# Mutational analysis of an antibody Fv designed against a DUF2922 domain-containing protein

The target is a DUF2922 domain-containing protein from Lactobacillaceae, modelled with the sequence: MQNWRANQLTISVAADNPKAIKRTFNNLNEAITVAQVTDLGQLVATLVAAPFTGATLKTTRQFTF

The starting antibody Fv has the heavy and light variable domains: VH: QVQLVQSGAEVKKPGSSVKVSCKASGYSSIVYIISWVRQAPGQGLEYLGYIYPADDYTNYNDKFKGRVTITADKSTSTAYMELSSLRSEDTAVYYCARELFLSGVFKYMVWGQGTMVTVSS VL: DVVMTQSPLSLPVTLGQPASISCRSSQSVVNSLGETYLYWFQQRPGQSPRRLIYKGSDRVSGVPDRFSGSGSGTDFTLKISRVEAEDVGVYYCMQQLRGLATFGQGTKLEIK

Folding the sequences together gives this model.
């Protein structure tokens, strides 16, 4: 049995029209904490000059038999 | 301990380009930027721009009007700064710096040793 | 585009005496969450710069406590309570509110 895991984190920052800015980070290590998500969201918000509004973490695990 | 090692000194003619490398070694987080700063002889520090390597997001000082390009190769932990259309006024020491973002602010900073670029005819 | 203005640009000081350097920004360097993106750097002769102060007032680990930063919004001060010989160099303030930084002109500290 083989176990593979991938994490994809999407950071959302507010923007006035046209739309919210999203940044997606792939291949993150597992065990992502709220503190780490917060730091990353605040970094993105700082760089694009817009407030951090949310994050979505998608985790994929694959099993083979 | 993160350490930044830059490429060696360069002598260039006006109108040419230079590309300086900045290799990071040691522990690396994704919550950082790589900044480039220069200092002409006897002058102050001048910020060129940064790259956020995790997203390849860049931002540049408008003064350089599209002459500067900052890139990163994550597989080698190396950032690059290329300055084109060189003038004698571009003679300076070029520094890279890694700025770690923590608790809402760019808190920790490590500088490379600097790369002297001389532009002369 | 945020302009950083330092004064004085040249600061001769007697050993053991205090020194004070002023930095003013053309715009607030405090974000909407109250975080201050104002930094102080020291550059000793022949060396790379090093960060002394972040958040306008917080010392980086290893920086002597004779260095202190203060101020808010647009007006900031770096103080050295008792100048030592190793303090010779150029001091810069820097803002980095939106990631793209700007430096002050630098203040050259010399022992007279």
């Amino acid at each position: 049995m083989q176990n593979w895991r991938a994490n994809q984190l999407t950071i959302s920052v507010a923007a006035d029209n046209p739309k919210a800015i999203k940044r997606t980070f792939n291949n993150l290590n597992e065990a992502i904490t709220v503190a780490q998500v917060t730091d990353l969201g605040q970094l993105v918000a700082t760089l694009v000059a817009a407030p951090f509004t949310g994050a979505t973490l998608k985790t994929t695990r694959q099993f083979t038999f | 301990q993160v350490q930044l090692v830059q490429s060696g000194a360069e002598v260039k003619k006006p109108g040419s380009s230079v590309k300086v490398s900045c290799k990071a070694s040691g522990y690396s987080s994704i919550v950082y930027i790589i900044s480039w700063v220069r200092q002409a002889p006897g002058q102050g520090l001048e910020y060129l721009g940064y790259i956020y390597p995790a997203d390849d997001y860049t931002n540049y000082n408008d003064k350089f009007k599209g002459r500067v390009t900052i890139t990163a190769d994550k597989s080698t932990s190396t950032a690059y700064m290329e300055l084109s259309s060189l003038r004698s006024e571009d003679t300076a020491v070029y520094y890279c710096a890694r700025e770690l973002f923590l608790s809402g602010v760019f808190k920790y900073m490590v500088w490379g040793q600097g790369t002297m670029v001389t532009v002369s005819s | 585009d945020v302009v950083m203005t330092q004064s004085p640009l040249s600061l001769p000081v007697t050993l053991g005496q205090p020194a004070s350097i002023s930095c003013r920004s053309s715009q607030s360097v405090v974000n909407s969450l109250g975080e201050t993106y104002l930094y102080w750097f020291q550059q000793r002769p022949g060396q790379s710069p090093r960060r002394l102060i972040y958040k306008g007032s917080d010392r980086v680990s290893g920086v002597p406590d004779r260095f202190s930063g203060s101020g808010s919004g647009t007006d900031f001060t770096l103080k050295i309570s008792r100048v030592e010989a190793e303090d010779v160099g150029v001091y810069y303030c820097m803002q980095q509110l939106r990631g793209l930084a700007t430096f002050g002109q630098g203040t050259k500290l010399e022992i007279k």

The site centres on a helical stretch of the target, where Leu40, Leu43, Val44, Leu47 and Val48 form a hydrophobic surface bordered by the polar Gln36, Asp39, Gln42 and Thr46. Strand residues Arg23 and Phe25 and loop residues Leu28 and Ala49 complete it.

Antibody residues are always marked heavy or light, and unmarked residues belong to the target. Numbering runs sequentially along each chain and follows no antibody scheme. All structures and binding effects described here are inferred by computation, not observed in experiments. Each mutant is built on and compared with the template, the best design up to that point.

## 1. Tryptophan in place of heavy Phe106

In the starting design, heavy Phe106 in CDR-H3 rests against Leu43 and Thr46 of the target helix. With tryptophan in its place, the mutant ranks far worse and is set aside. No reliable model of the complex emerges, so its contacts are unknown. One plausible reading is that the fused indole rings are too bulky for the space a phenyl ring fills.

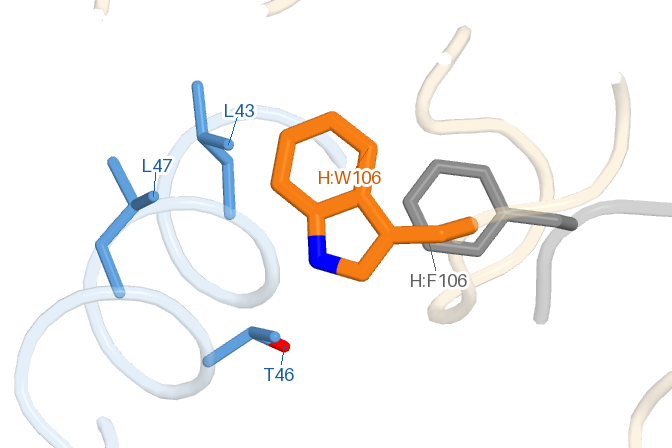
Tryptophan (orange) in place of heavy Phe106 (gray), with target residues Leu43, Thr46 and Leu47 in blue. Each close-up shows one of several predicted models, with close polar atoms joined by dashes; the discussion ignores those that don't recur across predictions.

## 2. Glycine in place of heavy Asp55 and valine in place of heavy Phe106

Heavy Asp55 in CDR-H2 forms a salt bridge with Arg23 and touches Phe25, while heavy Phe106 covers Leu43 and Thr46. Changing them to glycine and valine, respectively, gives a mutant that underperforms in silico, and the template stands. Its placement on the target is uncertain. Losing either the charge pair or the aromatic surface could be responsible.

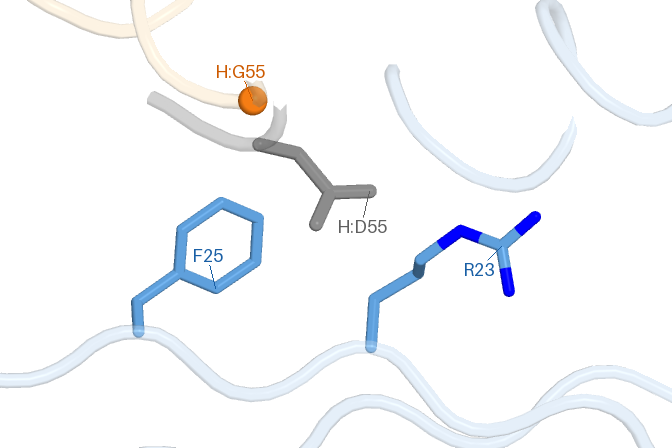
Glycine in place of heavy Asp55, beside target Arg23 and Phe25.

## 3. Phenylalanine in place of heavy Tyr57

Heavy Tyr57 in CDR-H2 hydrogen-bonds to the backbone of Leu47 and lies against Leu47 and Val48. Phenylalanine removes only its hydroxyl. The mutant ranks about level with the template and is not adopted. The ring now contacts Arg23 and Leu47, without the hydrogen bond or the Val48 contact, which suggests that these either contribute little or are offset by the new packing.

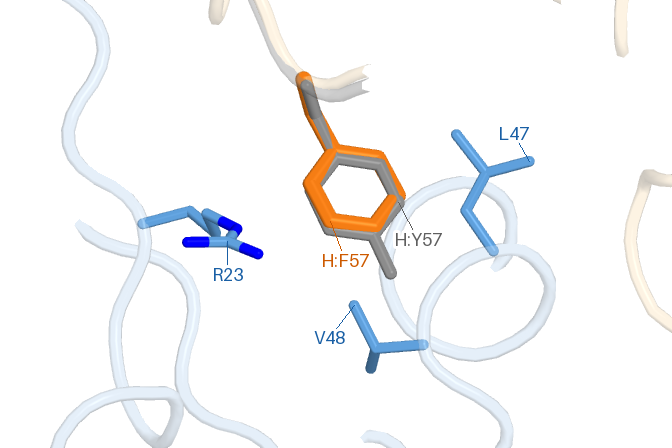
Phenylalanine in place of heavy Tyr57, with target Arg23, Leu47 and Val48.

## 4. Methionine in place of heavy Val31 and asparagine in place of heavy Phe101

Methionine lengthens heavy Val31 of CDR-H1, which touches Asp39 and Leu43. Asparagine replaces heavy Phe101 of CDR-H3, which spans Gln42, Leu43 and Thr46. The pair underperforms severely in silico and is discarded, with no dependable bound arrangement. A small amide is probably a poor cover for Leu43, although crowding by the methionine cannot be excluded.

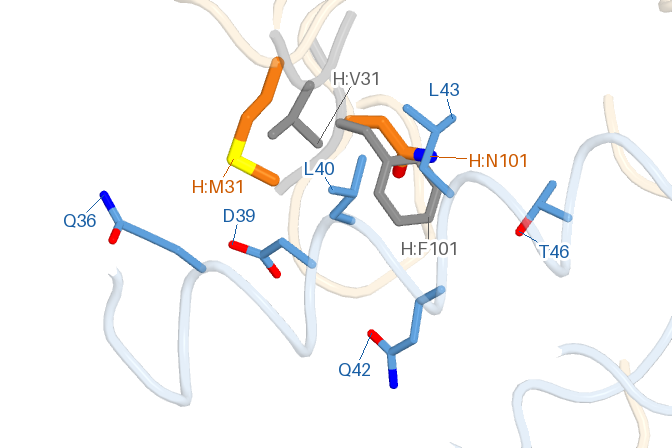
Asparagine in place of heavy Phe101 and methionine in place of heavy Val31, overlaid on the template's pose near target Asp39, Gln42, Leu43 and Thr46.

## 5. Glutamate in place of heavy Phe106

Here a negatively charged glutamate replaces the heavy Phe106 ring that meets Leu43 and Thr46. The result ranks far worse, leaving the template unchanged. The complex cannot be modelled with confidence, but a carboxylate would be expected to pay heavily for shedding water beside a leucine, while also giving up the ring's packing.

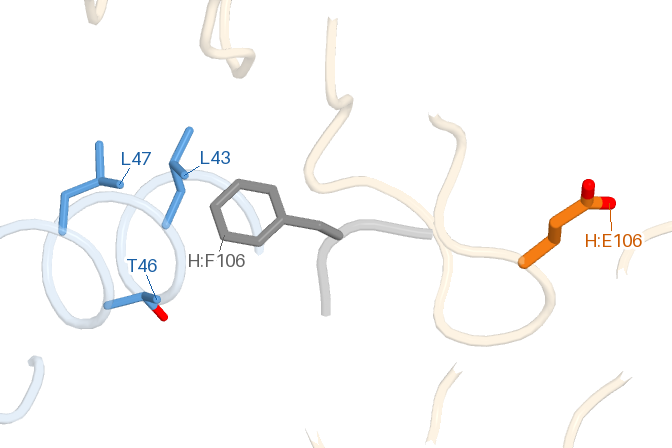
Glutamate in place of heavy Phe106, overlaid on the template's pose with target Leu43, Thr46 and Leu47.

## 6. Phenylalanine in place of heavy Tyr32 and aspartate in place of heavy Tyr50

Heavy Tyr32 in CDR-H1 only grazes Leu43, whereas heavy Tyr50 in CDR-H2 sits against Leu47. With phenylalanine at the former and aspartate at the latter, the mutant ranks far worse and is dropped. No trustworthy pose is available. The aspartate is the likelier cause, since it puts a charge where a ring met a leucine, but neither mutation is tested alone.

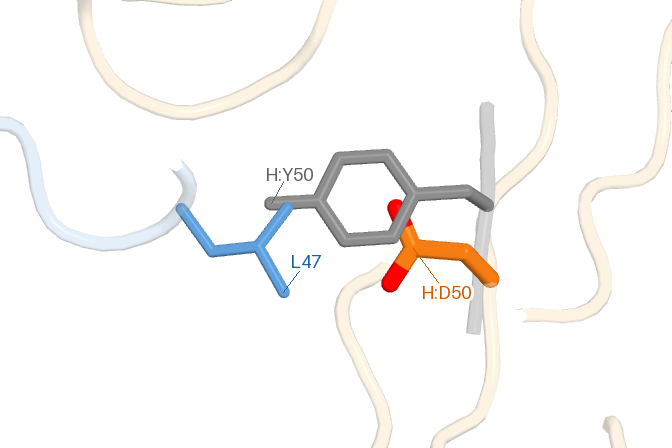
Aspartate in place of heavy Tyr50, next to target Leu47.

## 7. Histidine in place of heavy Val31 and lysine in place of heavy Tyr57

Histidine replaces heavy Val31, a neighbour of Asp39 and Leu43, and lysine replaces heavy Tyr57, which engages Leu47 and Val48. The ranking hardly moves, so the template is retained. The histidine contacts Leu40, the lysine lies along Arg23, and heavy Phe106 gains a contact with Leu47. These new contacts may balance those given up.

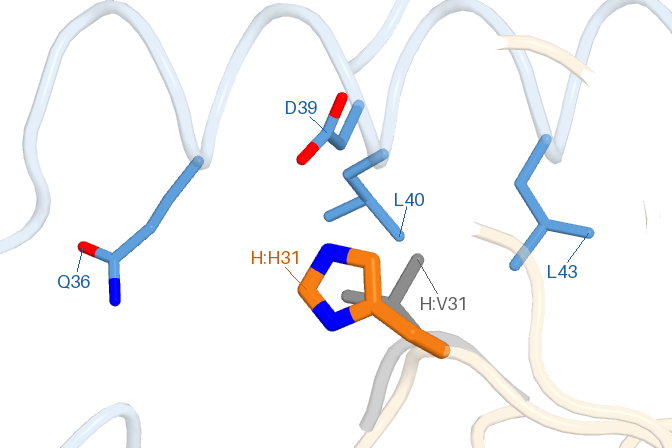
Histidine in place of heavy Val31, with target Gln36, Asp39, Leu40 and Leu43.

## 8. Leucine in place of heavy Tyr57

Leucine offers a smaller, aliphatic side chain where heavy Tyr57 touches Leu47 and Val48 and bonds to the Leu47 backbone. This mutant outperforms the starting design in silico and becomes the template. The leucine keeps only the packing against Leu47, so added contacts do not explain the gain. A compact, branched group may simply fit there better than either aromatic ring or the long, charged lysine.

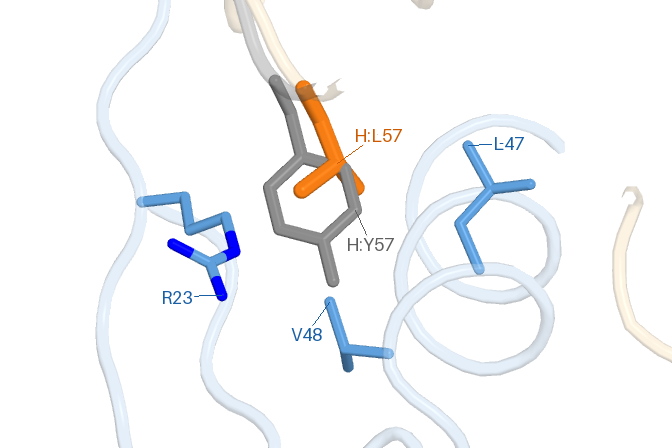
Leucine in place of heavy Tyr57, with target Arg23, Leu47 and Val48.

## 9. Valine in place of heavy Leu102

Heavy Leu102 in CDR-H3, which only brushes Asp39, is shortened to valine. Mutant and template rank about equally, and the leucine stays. Valine is just as marginal to the interface, and heavy Ile30 loses its contact with Leu28. Neither that contact nor the exact size of this side chain appears to matter much.

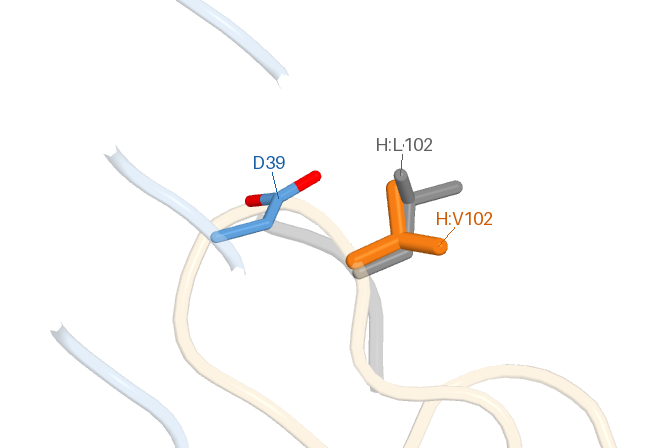
Valine in place of heavy Leu102, near target Asp39.

## 10. Serine in place of heavy Tyr52

Heavy Tyr52 in CDR-H2 bridges strand and helix, touching Phe25, Leu43 and Leu47. Serine in its place ranks worse and is not kept. It scarcely reaches the two leucines and misses Phe25, while heavy Ile30 parts from Leu28 and heavy Ile33 from Leu47. So short and polar a side chain probably leaves this hydrophobic patch underfilled.

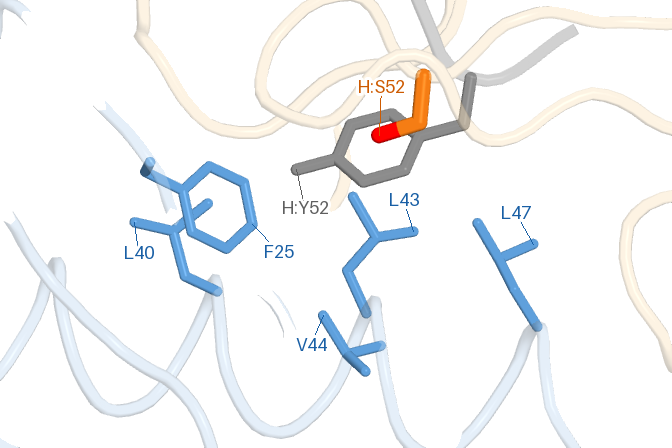
Serine in place of heavy Tyr52, facing target Phe25, Leu40, Leu43, Val44 and Leu47.

## 11. Glycine in place of heavy Ser103 and phenylalanine in place of light Tyr37

Heavy Ser103 in CDR-H3 makes a backbone hydrogen bond with Asp39, and light Tyr37 in CDR-L1 leans on Thr46. Glycine and phenylalanine, respectively, remove a hydroxyl from each. The double mutant ranks better, and both mutations enter the template.

Both interactions persist, so the contacts offer no explanation. Glycine might ease the loop's backbone geometry, or phenylalanine might avoid burying a polar group, but the credit cannot be divided between them.

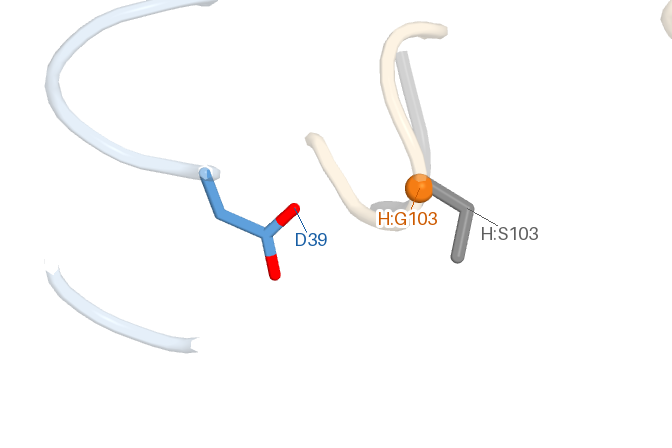
Glycine in place of heavy Ser103, beside target Asp39.

## 12. Arginine in place of heavy Tyr52

Arginine brings a long, positively charged side chain to the position where heavy Tyr52 meets Phe25, Leu43 and Leu47. It performs on a par with the template in silico and is not carried forward. The arginine still reaches Phe25 and Leu43, but its charge lies near that of Arg23. Heavy Ile30 loses Phe25 and Leu40, and heavy Ile33 loses Leu47. The contacts do not fully explain this tolerance, though arginine's methylene chain may supply packing that serine cannot.

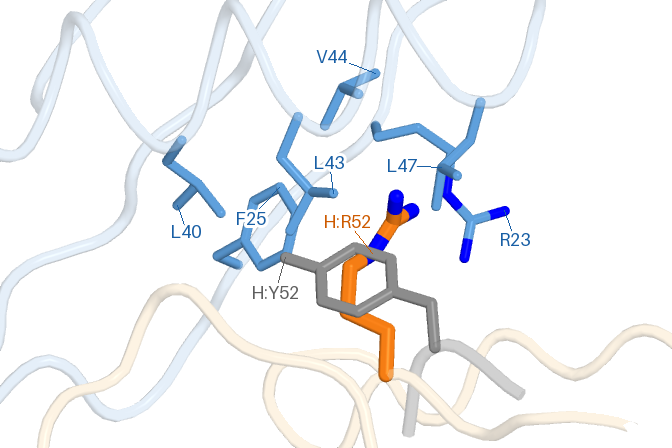
Arginine in place of heavy Tyr52, with target Arg23, Phe25, Leu43 and Leu47.

## 13. Tyrosine in place of heavy Phe106 and methionine in place of light Phe37

Both phenylalanines touch Thr46, and heavy Phe106 also touches Leu43. With tyrosine on the heavy chain and methionine on the light, the ranking is essentially unchanged and the template stays. The tyrosine retains only Leu43, and the methionine makes no consistent contact. Light Leu33 picks up Gln42, while heavy Ile30 loses Phe25 and Leu28. Tyrosine may be tolerated in this pairing because it preserves the single six-membered ring that tryptophan, valine and glutamate do not.

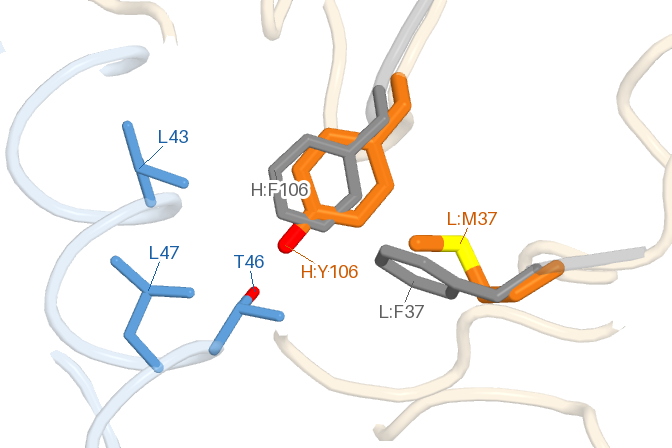
Tyrosine in place of heavy Phe106 and methionine in place of light Phe37, with target Leu43, Thr46 and Leu47.

## 14. Phenylalanine in place of heavy Tyr52

This mutation keeps the ring that heavy Tyr52 sets against Phe25, Leu43 and Leu47 and deletes its hydroxyl. The mutant outperforms the template in silico and succeeds it. Phenylalanine holds those contacts and adds Leu40, although heavy Ile30 loses Phe25, Leu28 and Leu40. A wholly nonpolar ring probably settles into this patch best, with tyrosine and arginine offering bulk at a polar cost and serine offering too little bulk.

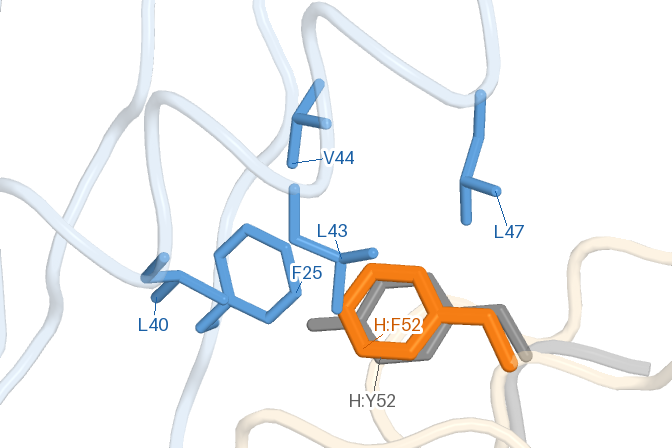
Phenylalanine in place of heavy Tyr52, among target Phe25, Leu40, Leu43, Val44 and Leu47.

## 15. Phenylalanine in place of heavy Leu57 and glycine in place of heavy Leu102

Phenylalanine replaces heavy Leu57, which rests on Leu47, and glycine replaces heavy Leu102, at the fringe of Asp39. Together they rank worse, and neither is kept. The ring contacts Arg23 instead of Leu47, and heavy Asp55 loses its packing against Arg23. This agrees with the preference for leucine implied by mutants 3 and 8, though added flexibility in CDR-H3 may also contribute.

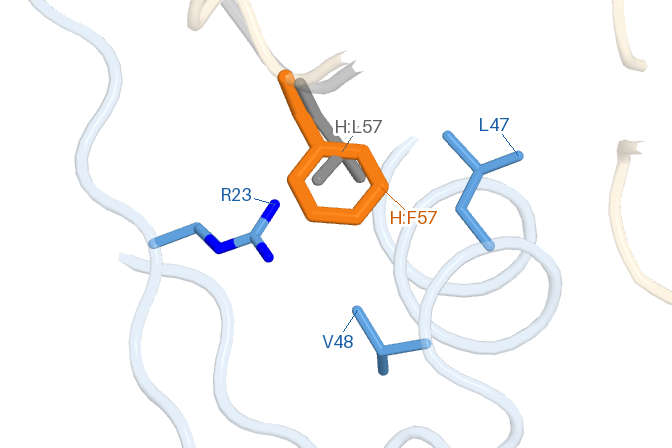
Phenylalanine in place of heavy Leu57, with target Arg23, Leu47 and Val48.

## 16. Threonine in place of heavy Val31 and glutamate in place of light Arg98

In the current template, heavy Val31 touches Asp39, Leu40 and Leu43, and light Arg98 in CDR-L3 touches Ala49. Threonine adds polarity at the first position, and glutamate reverses the charge at the second. No clear difference in rank follows, and the template holds. Threonine keeps Asp39 and Leu40, heavy Ile30 regains Leu40, and glutamate still meets Ala49. That last contact seems not to depend on the sign of the charge.

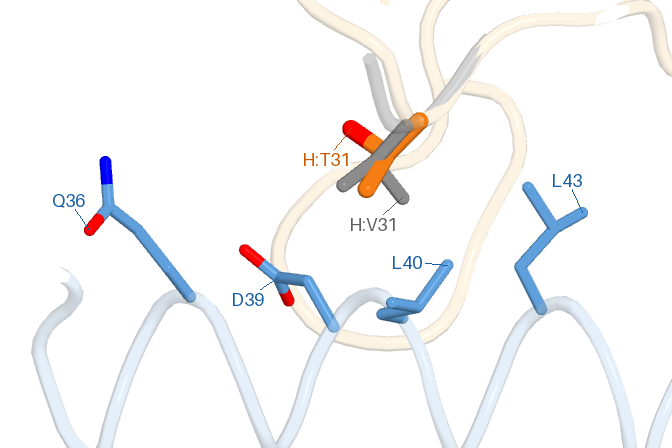
Threonine in place of heavy Val31, with target Gln36, Asp39, Leu40 and Leu43.

## 17. Glutamine in place of heavy Gly103

Glutamine adds a long polar side chain to heavy Gly103, whose backbone bonds to Asp39. The mutant matches the template closely in silico, and glycine is retained. The hydrogen bond survives, as it does with serine, consistent with an interaction that needs no particular side chain. This also weakens the idea that glycine's flexibility explains mutant 11.

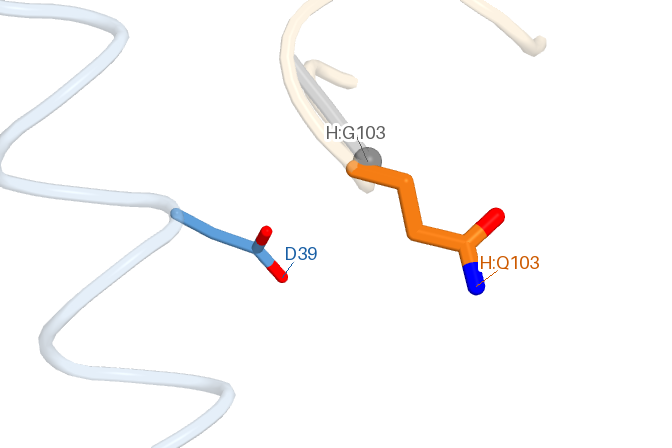
Glutamine in place of heavy Gly103, beside target Asp39.

## The resulting design and the preferences of the site

The best design overall is mutant 14: VH: QVQLVQSGAEVKKPGSSVKVSCKASGYSSIVYIISWVRQAPGQGLEYLGYIFPADDLTNYNDKFKGRVTITADKSTSTAYMELSSLRSEDTAVYYCARELFLGGVFKYMVWGQGTMVTVSS VL: DVVMTQSPLSLPVTLGQPASISCRSSQSVVNSLGETFLYWFQQRPGQSPRRLIYKGSDRVSGVPDRFSGSGSGTDFTLKISRVEAEDVGVYYCMQQLRGLATFGQGTKLEIK

It carries phenylalanine in place of heavy Tyr52, leucine in place of heavy Tyr57, glycine in place of heavy Ser103 and phenylalanine in place of light Tyr37. It ranks far better than the starting design, and its interface is predicted with moderate confidence.

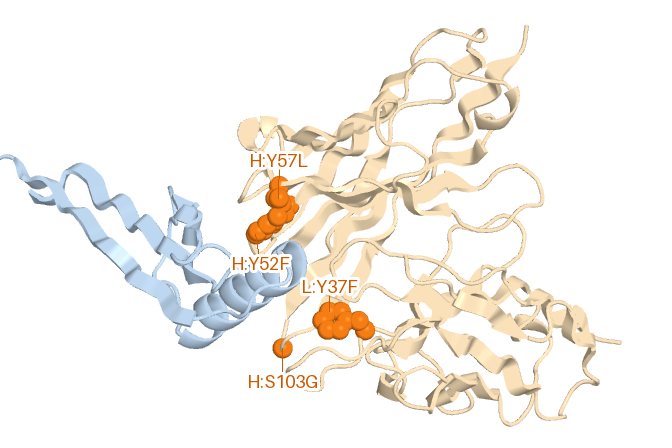
The whole final complex, with the target in pale blue, the antibody in pale orange and the side chains that differ from the start as orange spheres.

The predictions favor well-fitted nonpolar side chains over the target's Phe25, Leu40, Leu43 and Leu47. The clearest preferences, each isolated by single mutations, are phenylalanine at heavy 52 between strand and helix, leucine at heavy 57 against Leu47, and a phenyl-sized ring at heavy 106 against Leu43 and Thr46. Paired mutations suggest, less firmly, keeping the aromatic heavy Tyr50 and heavy Phe101 on the helix and the acidic heavy Asp55 opposite Arg23.

Along the polar border, the modelled hydrogen bonds come from the backbone, with heavy 103 bonding to Asp39 and heavy Gly104 to Gln42. Light Phe37 against Thr46 is favored jointly with heavy Gly103. Heavy 31, 102 and 103 and light 98 each accept some variation. The predictions argue against tryptophan or glutamate at heavy 106 and a small polar residue at heavy 52, and probably against trading the rings at heavy 50 or 101 for short polar or acidic groups.